# Designing a minibinder against a Bradyrhizobium DUF1937 protein

The target is a DUF1937 family protein from an unclassified Bradyrhizobium.

Target sequence: MIDNVYSKAVIVYLAGPYSNDAPKNPSKRSSVEKRLARFNAITEAARQLIEQGNIVYSPLTMTHPIDIRMKHDPGSAFWVAFDEAFMAHCSRLIVLRLPGWDASSGVSKEIDFFGKRGILPEWSDPANFGINEDSAEFAAAFD

Starting minibinder: MSRKAKLYIQLLENYAAEILKEIDALRKSKDPEKRKEIIDDIEDLAEYKAKKFAKFLEHIEDNGDDDDDDDDILN

This is the structural model for those sequences.
């Protein structure tokens, strides 16, 4: 009845940290490097999940390349509303535990959104995807 | 092009995009203290972009600009 459209497609929302590490106010330089590193990592995870047969929405994979093309920052409220529209159509939540995931206000809000719908996070680690969080490029983004 | 070279190019592009956003913010800003903060941010970003470009050049000089990507082979 109400669930006929939404229950027919199982769509995974793939969450990970991007730029909003709540306990720190990062420099613009650190933010640039963190965002790129996190975008590359979560996109690799998305690629593998899709190849395994999942229907995946990866918000960072979609929005980072668009953000790079924007001439101005549209603000956090814009992206929150943008992402919430997509979350409403997803029935699974995977949280990729990249460094900083547990301090990310974005990830916390996403967990809360799905939790209100009775959907708990499925935890995944970068190692499950061969993502080397100790590489010099990745580690430097977080110093 | 090697994996490392591709990453440096991505990083340079991302720095350039951030600098452009800060310039846009500067054009729109009226508060003298906020303008000083934006100018400092632009200066810092430009300095680090130049440092990343120097690292990119070092990588090319050491490994050439070919598609022989040792990092991909080892992974």
């Amino acid at each position: 009845m109400i669930d006929n459209v939404y229950s027919k497609a199982v769509i995974v929302y793939l969450a990970g940290p991007y730029s909003n590490d709540a306990p720190k106010n990062p420099s613009k330089r650190s933010s640039v490097e963190k965002r790129l590193a996190r975008f590359n990592a979560i996109t690799e995870a998305a690629r593998q999940l899709i190849e395994q047969g999942n229907i995946v929405y990866s918000p960072l994979t979609m929005t980072h390349p668009i953000d790079i093309r924007m001439k101005h920052d549209p603000g956090s409220a814009f992206w929150v509303a943008f992402d919430e529209a997509f979350m409403a159509h997803c029935s699974r939540l995977i949280v990729l535990r990249l460094p900083g995931w547990d301090a990310s206000s974005g990830v916390s809000k996403e967990i809360d959104f799905f939790g209100k719908r009775g959907i708990l996070p499925e935890w995944s680690d970068p190692a499950n995807f061969g993502i080397n969080e100790d590489s010099a490029e990745f580690a430097a983004a977080f110093d | 092009m090697s994996r490392k070279a591709k990453l440096y190019i991505q990083l340079l592009e991302n720095y350039a995009a951030e600098i452009l956003k800060e310039i846009d913010a500067l054009r729109k800003s009226k508060d003298p203290e906020k303008r000083k903060e934006i100018i400092d941010d632009i200066e810092d970003l430009a300095e680090y972009k130049a440092k990343k470009f120097a690292k990119f050049l070092e990588h090319i000089e050491d490994n050439g600009d070919d598609d022989d990507d040792d990092d991909d082979i080892l992974n």

Every structure and outcome here is computed, and none comes from a binding measurement.

## 1. Binder positions 48 and 53

With Tyr48 to Phe and Phe53 to Gln, predicted binding is unchanged. Both on the binder's second helix, these sites differ in role: 53 has no stable target contact, while either ring at 48 rests against the target's Arg29. The tyrosine hydroxyl appears dispensable. The starting sequence remains the working design.

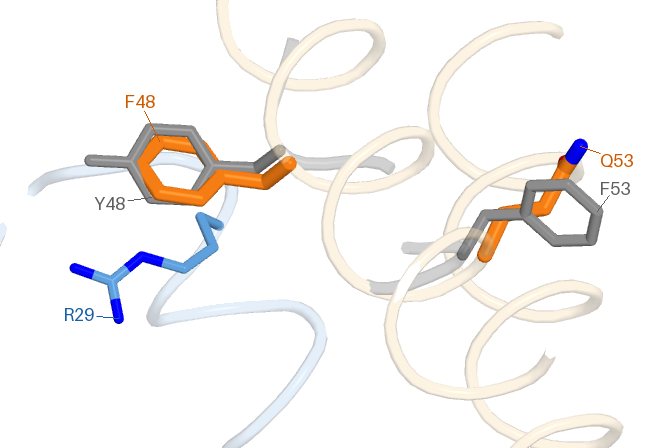
Tyr48 to Phe and Phe53 to Gln, shown with target Arg29, with old side chains gray, new ones orange and target residues blue. Dashes in these pictures mark polar contacts in a single prediction; a bond that most other predictions lack is treated as absent in the text.

## 2. Binder positions 20 and 48

Pairing Leu20 to Val with Tyr48 to Phe improves predicted binding. On the first helix, Val20 packs against the target's Lys71, which leucine only grazed, and neighboring Lys21 gains contacts with target Asp67 and His72. Phe48 stays on Arg29. A closer fit to the target's loop may explain the gain, though neither replacement is tested alone. Both enter the working design.

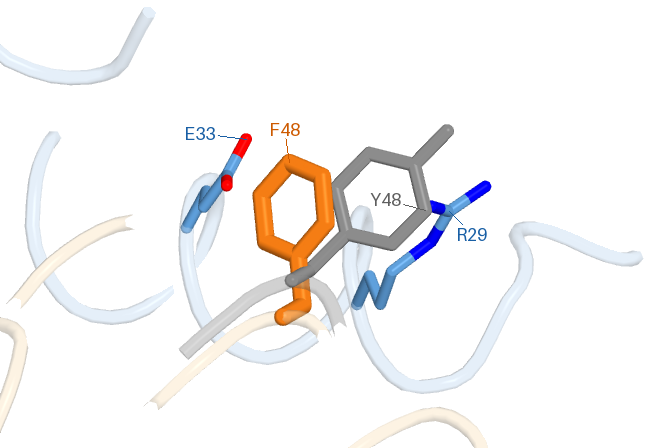
Tyr48 to Phe beside target Arg29 and Glu33.

## 3. Binder positions 17 and 34

The variant with Ala17 to Gly and Lys34 to Glu is predicted to bind worse and is dropped. Alanine's methyl group sat against the target's Ile68, which glycine scarcely reaches, and the binder's Lys21 loses some loop contacts. Glycine also tends to destabilize helices. Position 34 has no lasting target contact, but could still contribute.

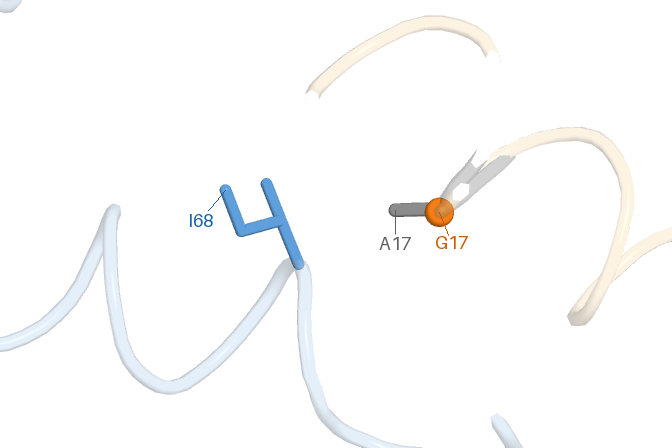
Ala17 to Gly beside target Ile68.

## 4. Binder positions 12 and 40

Leu12 to Ile with Asp40 to Ala is predicted to be advantageous, and both are kept. Neither position steadily touches the target, before or after. Elsewhere, the binder's Leu45 gains packing on target Arg29, while Val20 and Lys21 give up packing on target Lys71 and Asp67. These contacts offer no clear explanation.

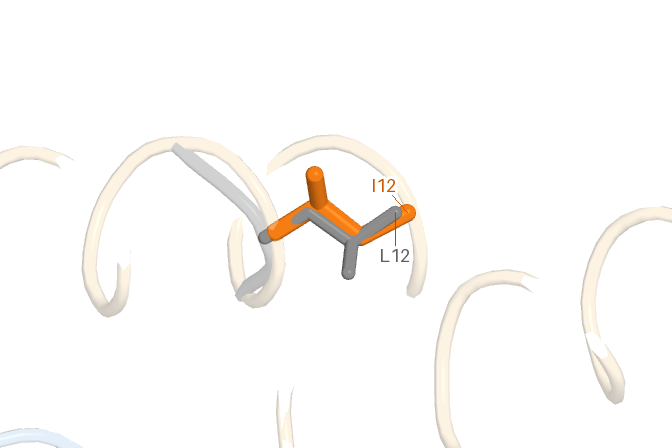
Leu12 to Ile, with no target residue near enough to draw.

## 5. Binder positions 28 and 44

Lys28 to Arg and Asp44 to Ala together sharply reduce predicted binding and are discarded. The new arginine keeps a hydrogen bond to the target's His72 and adds packing. Alanine, however, cannot form Asp44's salt bridge with target Arg29, and the binder's Leu45 also leaves that residue. The lost charge pairing is the likelier cause.

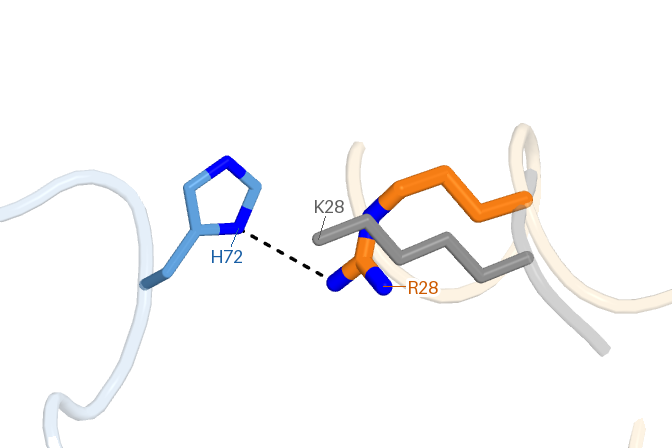
Binder Lys28 to Arg beside target His72.

## 6. Binder positions 14 and 66

Asn14 to Ser with Asp66 to Ser is predicted to be tolerated, leaving the working design as it is. Asn14 packed on the target's Leu36 and hydrogen-bonded to His64, whereas the shorter serine only brushes them. Those contacts seem to add little. Position 66, in the binder's tail, has no regular target partner.

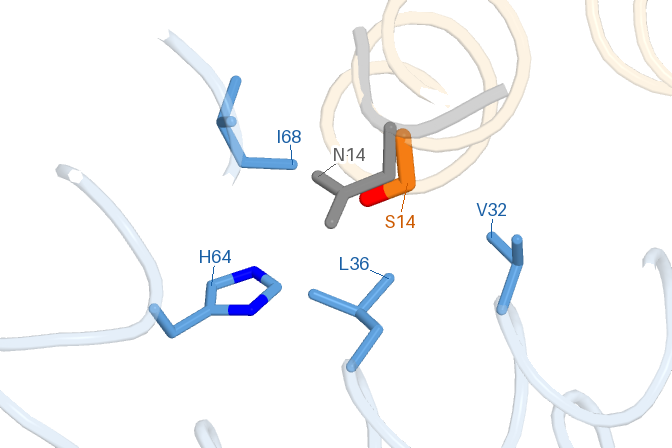
Asn14 to Ser among target Val32, Leu36, His64 and Ile68.

## 7. Binder positions 8 and 41

After Tyr8 to Thr and Asp41 to Lys, predicted binding is greatly reduced, so neither is kept. The binder adopts a different pose. Asp41 lay against the target's Lys28, and its replacement loses that contact, plausibly through repulsion between positive charges. Position 8 has no steady target contact, but losing its large ring could disturb the binder's fold.

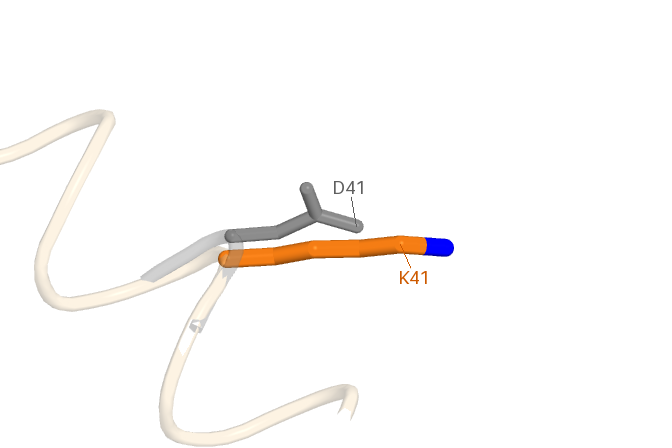
Asp41 to Lys, with the old binder overlaid on the new pose and no target residue in drawing range.

## 8. Binder positions 23 and 73

Combining Ile23 to Lys with Ile73 to Val gives a variant predicted to bind better, which becomes the working design. Neither site holds a target contact in either form, but next to Val73, the tail's Leu74 now packs on target Glu33 and Ala140. Any benefit is probably indirect and cannot be assigned to one replacement.

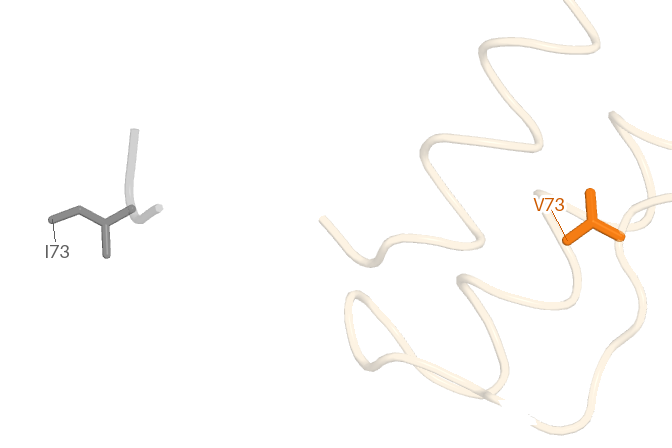
Ile73 to Val, with the old binder overlaid on the new pose and no target residue near enough to draw.

## 9. Binder positions 10 and 21

Gln10 to Ser with Lys21 to Gly is predicted to be severely damaging and is set aside. Serine still touches the target's Leu36 but loses glutamine's hydrogen bond to Asn40. Glycine gives up Lys21's hydrogen bonds to the backbone of target Asp67 and Met70, and its packing on Asp67 and Asp73. Both sites probably need long, polar side chains to reach their partners.

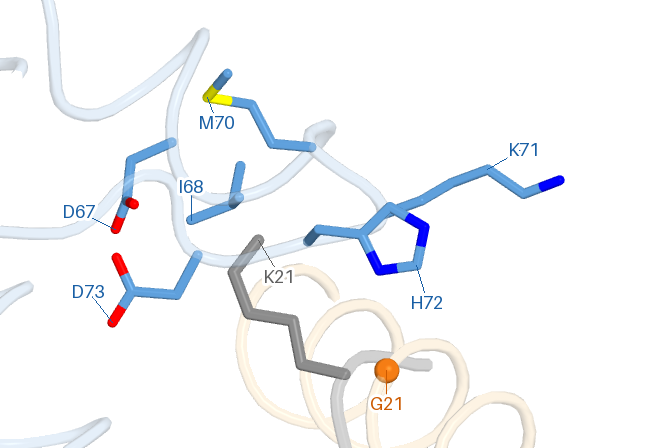
Lys21 to Gly beside target Asp67, Ile68 and Met70 through Asp73.

## 10. Binder positions 24 and 74

Predicted binding holds steady with Asp24 to Gln and Leu74 to Met, and neither is adopted. Position 24 only skims the target's loop either way. Met74 loses leucine's packing on target Glu33, Glu137 and Ala140, suggesting that the tail's grip is not essential.

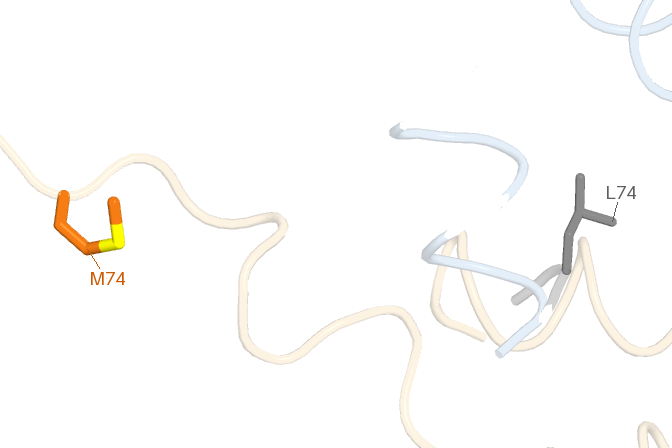
Leu74 to Met, with the old binder overlaid on the new pose and no target residue close enough to show.

## 11. Binder positions 11 and 48

Leu11 to Val and Phe48 to Gln reduce predicted binding and are not retained. Val11 stays on the target's Leu36 and adds Phe142, while Gln48 still meets Arg29. But the pose shifts: the binder's Lys52 gains contacts, while Glu13, Glu22 and Asp44 lose interactions with target Ile68, Lys28 and Arg29, respectively. The bulkier originals may seat the helices better.

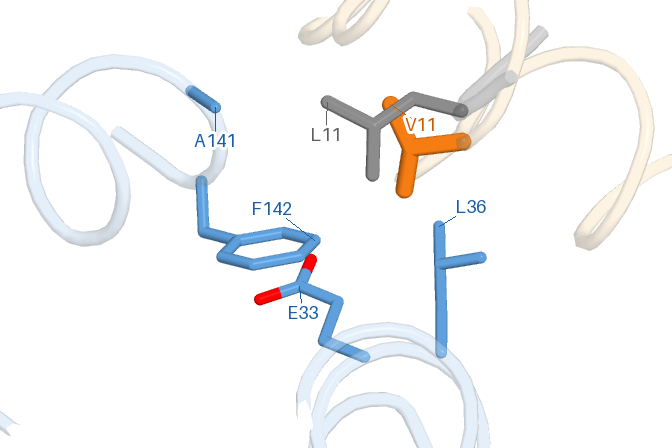
Leu11 to Val among target Glu33, Leu36, Ala141 and Phe142.

## 12. Binder positions 7 and 28

With Leu7 to Trp and Lys28 to Ile, the binder is predicted to bind worse, and the working design stands. Tryptophan keeps leucine's contact with target Glu137 and adds Leu36, while isoleucine loses a faint touch on His72. The binder's Leu74 comes off the target, perhaps crowded by the large ring, but variant 10 suggests this alone is insufficient explanation.

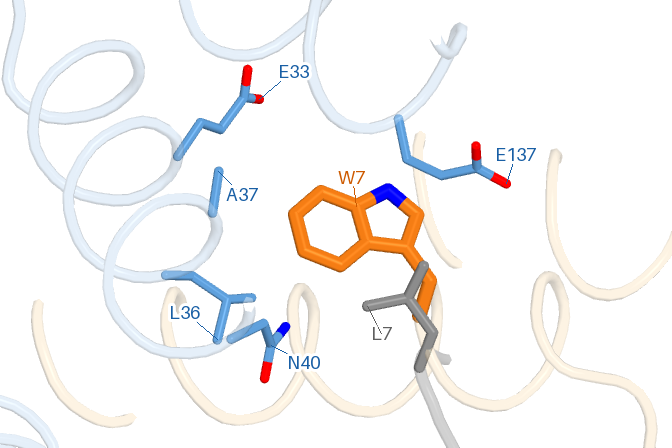
Leu7 to Trp among target Glu33, Leu36, Ala37, Asn40 and Glu137.

## 13. Binder positions 10 and 21

Gln10 to Leu plus Lys21 to His is predicted to be damaging and is left behind. Leucine packs on the target's Leu36 but cannot hydrogen-bond to Asn40. Histidine keeps the backbone bond to target Met70 and touches His72 and Asp73, but loses Asp67. The binder's Leu74 also detaches. Partial retention of the loop contacts may explain why the loss is milder than in variant 9.

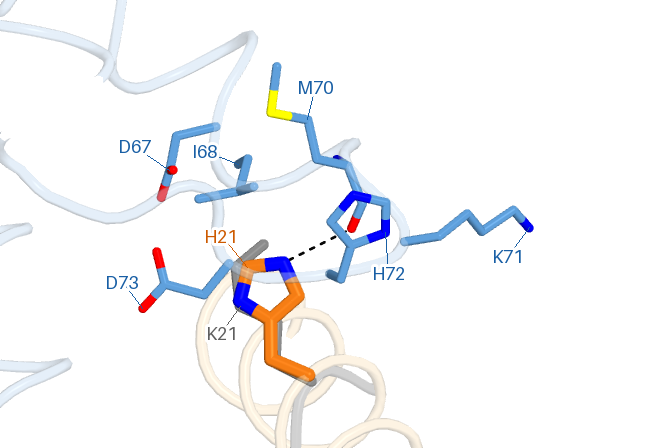
Lys21 to His beside target Asp67, Ile68 and Met70 through Asp73.

## 14. Binder positions 28 and 41

Lys28 to Arg and Asp41 to Asn leave predicted binding unchanged and are not carried forward. Arginine, like lysine, merely grazes target His72, and Asn41 still packs on the target's Lys28. Position 41 apparently needs no negative charge. Tolerance of Arg28 also points to Asp44 as the important loss in variant 5.

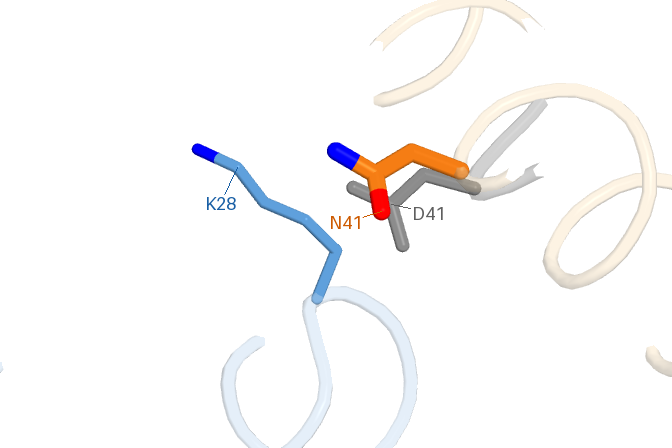
Asp41 to Asn beside target Lys28.

## 15. Binder positions 10 and 18

Predicted binding falls steeply with Gln10 to Val and Glu18 to Pro, and both are rejected. No reliable pose emerges, so new contacts cannot be read. Gln10 had bonded to the target's Asn40, while Glu18 packed on Val32 and formed a salt bridge with Arg35. Neither replacement can supply those polar interactions, and proline probably disrupts the first helix.

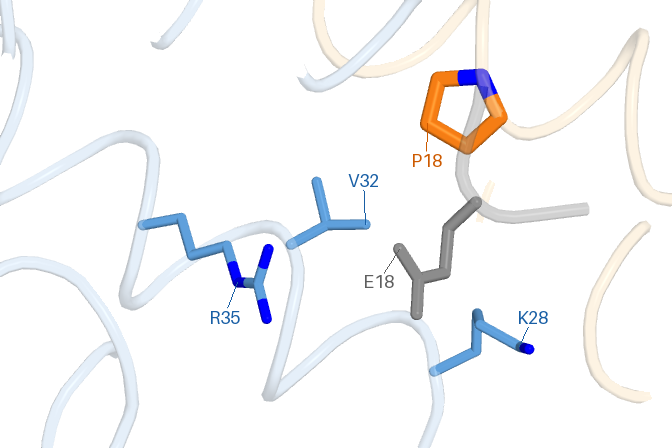
Glu18 to Pro with target Lys28, Val32 and Arg35.

## 16. Binder positions 14 and 44

Asn14 to Ser alongside Asp44 to Glu is predicted to be tolerated, without displacing the working design. Serine again loses the hydrogen bond to target His64. Glu44 preserves the salt bridge to target Arg29 and adds packing, suggesting that charge matters more than length here.

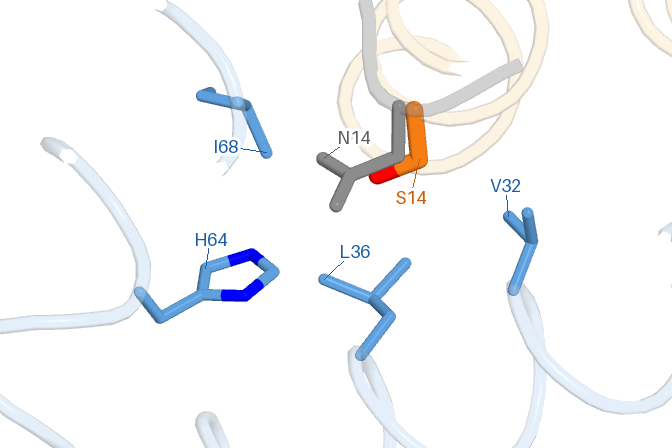
Asn14 to Ser with target Val32, Leu36, His64 and Ile68.

## 17. Binder positions 20 and 48

Val20 to Leu with Phe48 to Ala is predicted to bind worse and is not kept. Leucine loses valine's packing on the target's Lys71. Ala48 still touches target Arg29 but offers far less surface than a ring, and the binder's Leu45 slips off that arginine. Either replacement could be responsible.

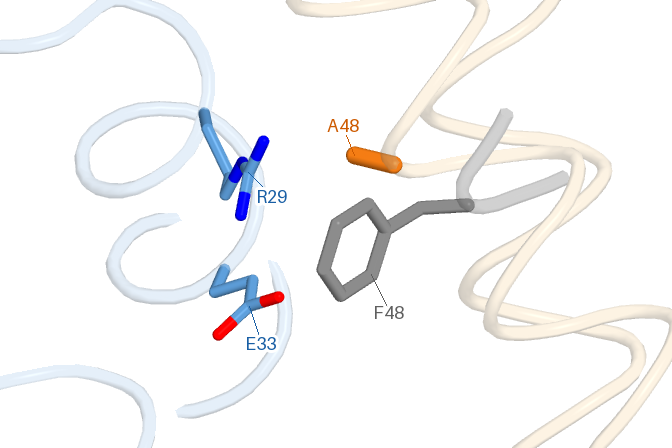
Phe48 to Ala beside target Arg29 and Glu33.

## 18. Binder positions 20 and 48

Under Val20 to Asp and Phe48 to Ser, predicted binding is reduced, and neither is retained. Asp20 trades packing on the target's Lys71 for a salt bridge. Ser48 touches target Arg29, but Leu45 again loses it. Every variant lacking a ring at 48 fares worse, which suggests an aromatic preference, although each carries a second replacement.

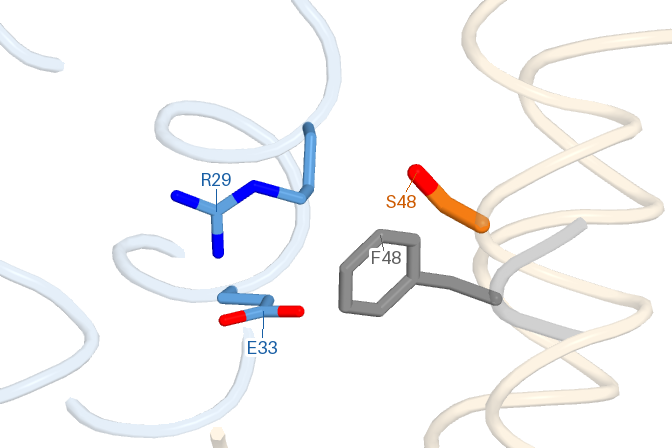
Phe48 to Ser beside target Arg29 and Glu33.

## What this target wants from a binder

The best design is variant 8, predicted to bind far better than the start. It carries Leu12 to Ile, Leu20 to Val, Ile23 to Lys, Asp40 to Ala, Tyr48 to Phe and Ile73 to Val.

Final sequence: MSRKAKLYIQLIENYAAEIVKEKDALRKSKDPEKRKEIIADIEDLAEFKAKKFAKFLEHIEDNGDDDDDDDDVLN

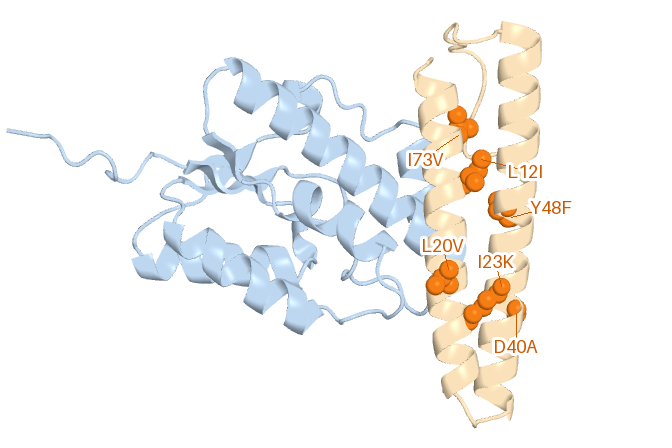
The final complex, with the target pale blue, the binder pale orange and side chains that differ from the start as orange spheres.

Since replacements came in pairs, individual preferences are inferences. On the binder's first helix, the predictions favor Gln10 reaching target Asn40, nonpolar Leu11 and Ala17 against Leu36 and Ile68, Val20 against Lys71, and a long, positive Lys21 bonding to the backbone of Asp67 and Met70. Glu18 complements target Arg35. Binder Tyr15, on target Arg29, Val32 and Glu33, and Glu22, paired with target Lys28, also line the interface but are never varied.

On the second helix, the predictions favor surrounding target Arg29 with an acid at 44, Leu45 and an aromatic ring at 48, while Asp or Asn at 41 suits target Lys28. Binder positions 14, 24 and 74 appear more forgiving. They favor avoiding glycine or proline in the first helix's binding face, a positive charge at 41, and replacements that strip away the acid at 44 or the ring at 48.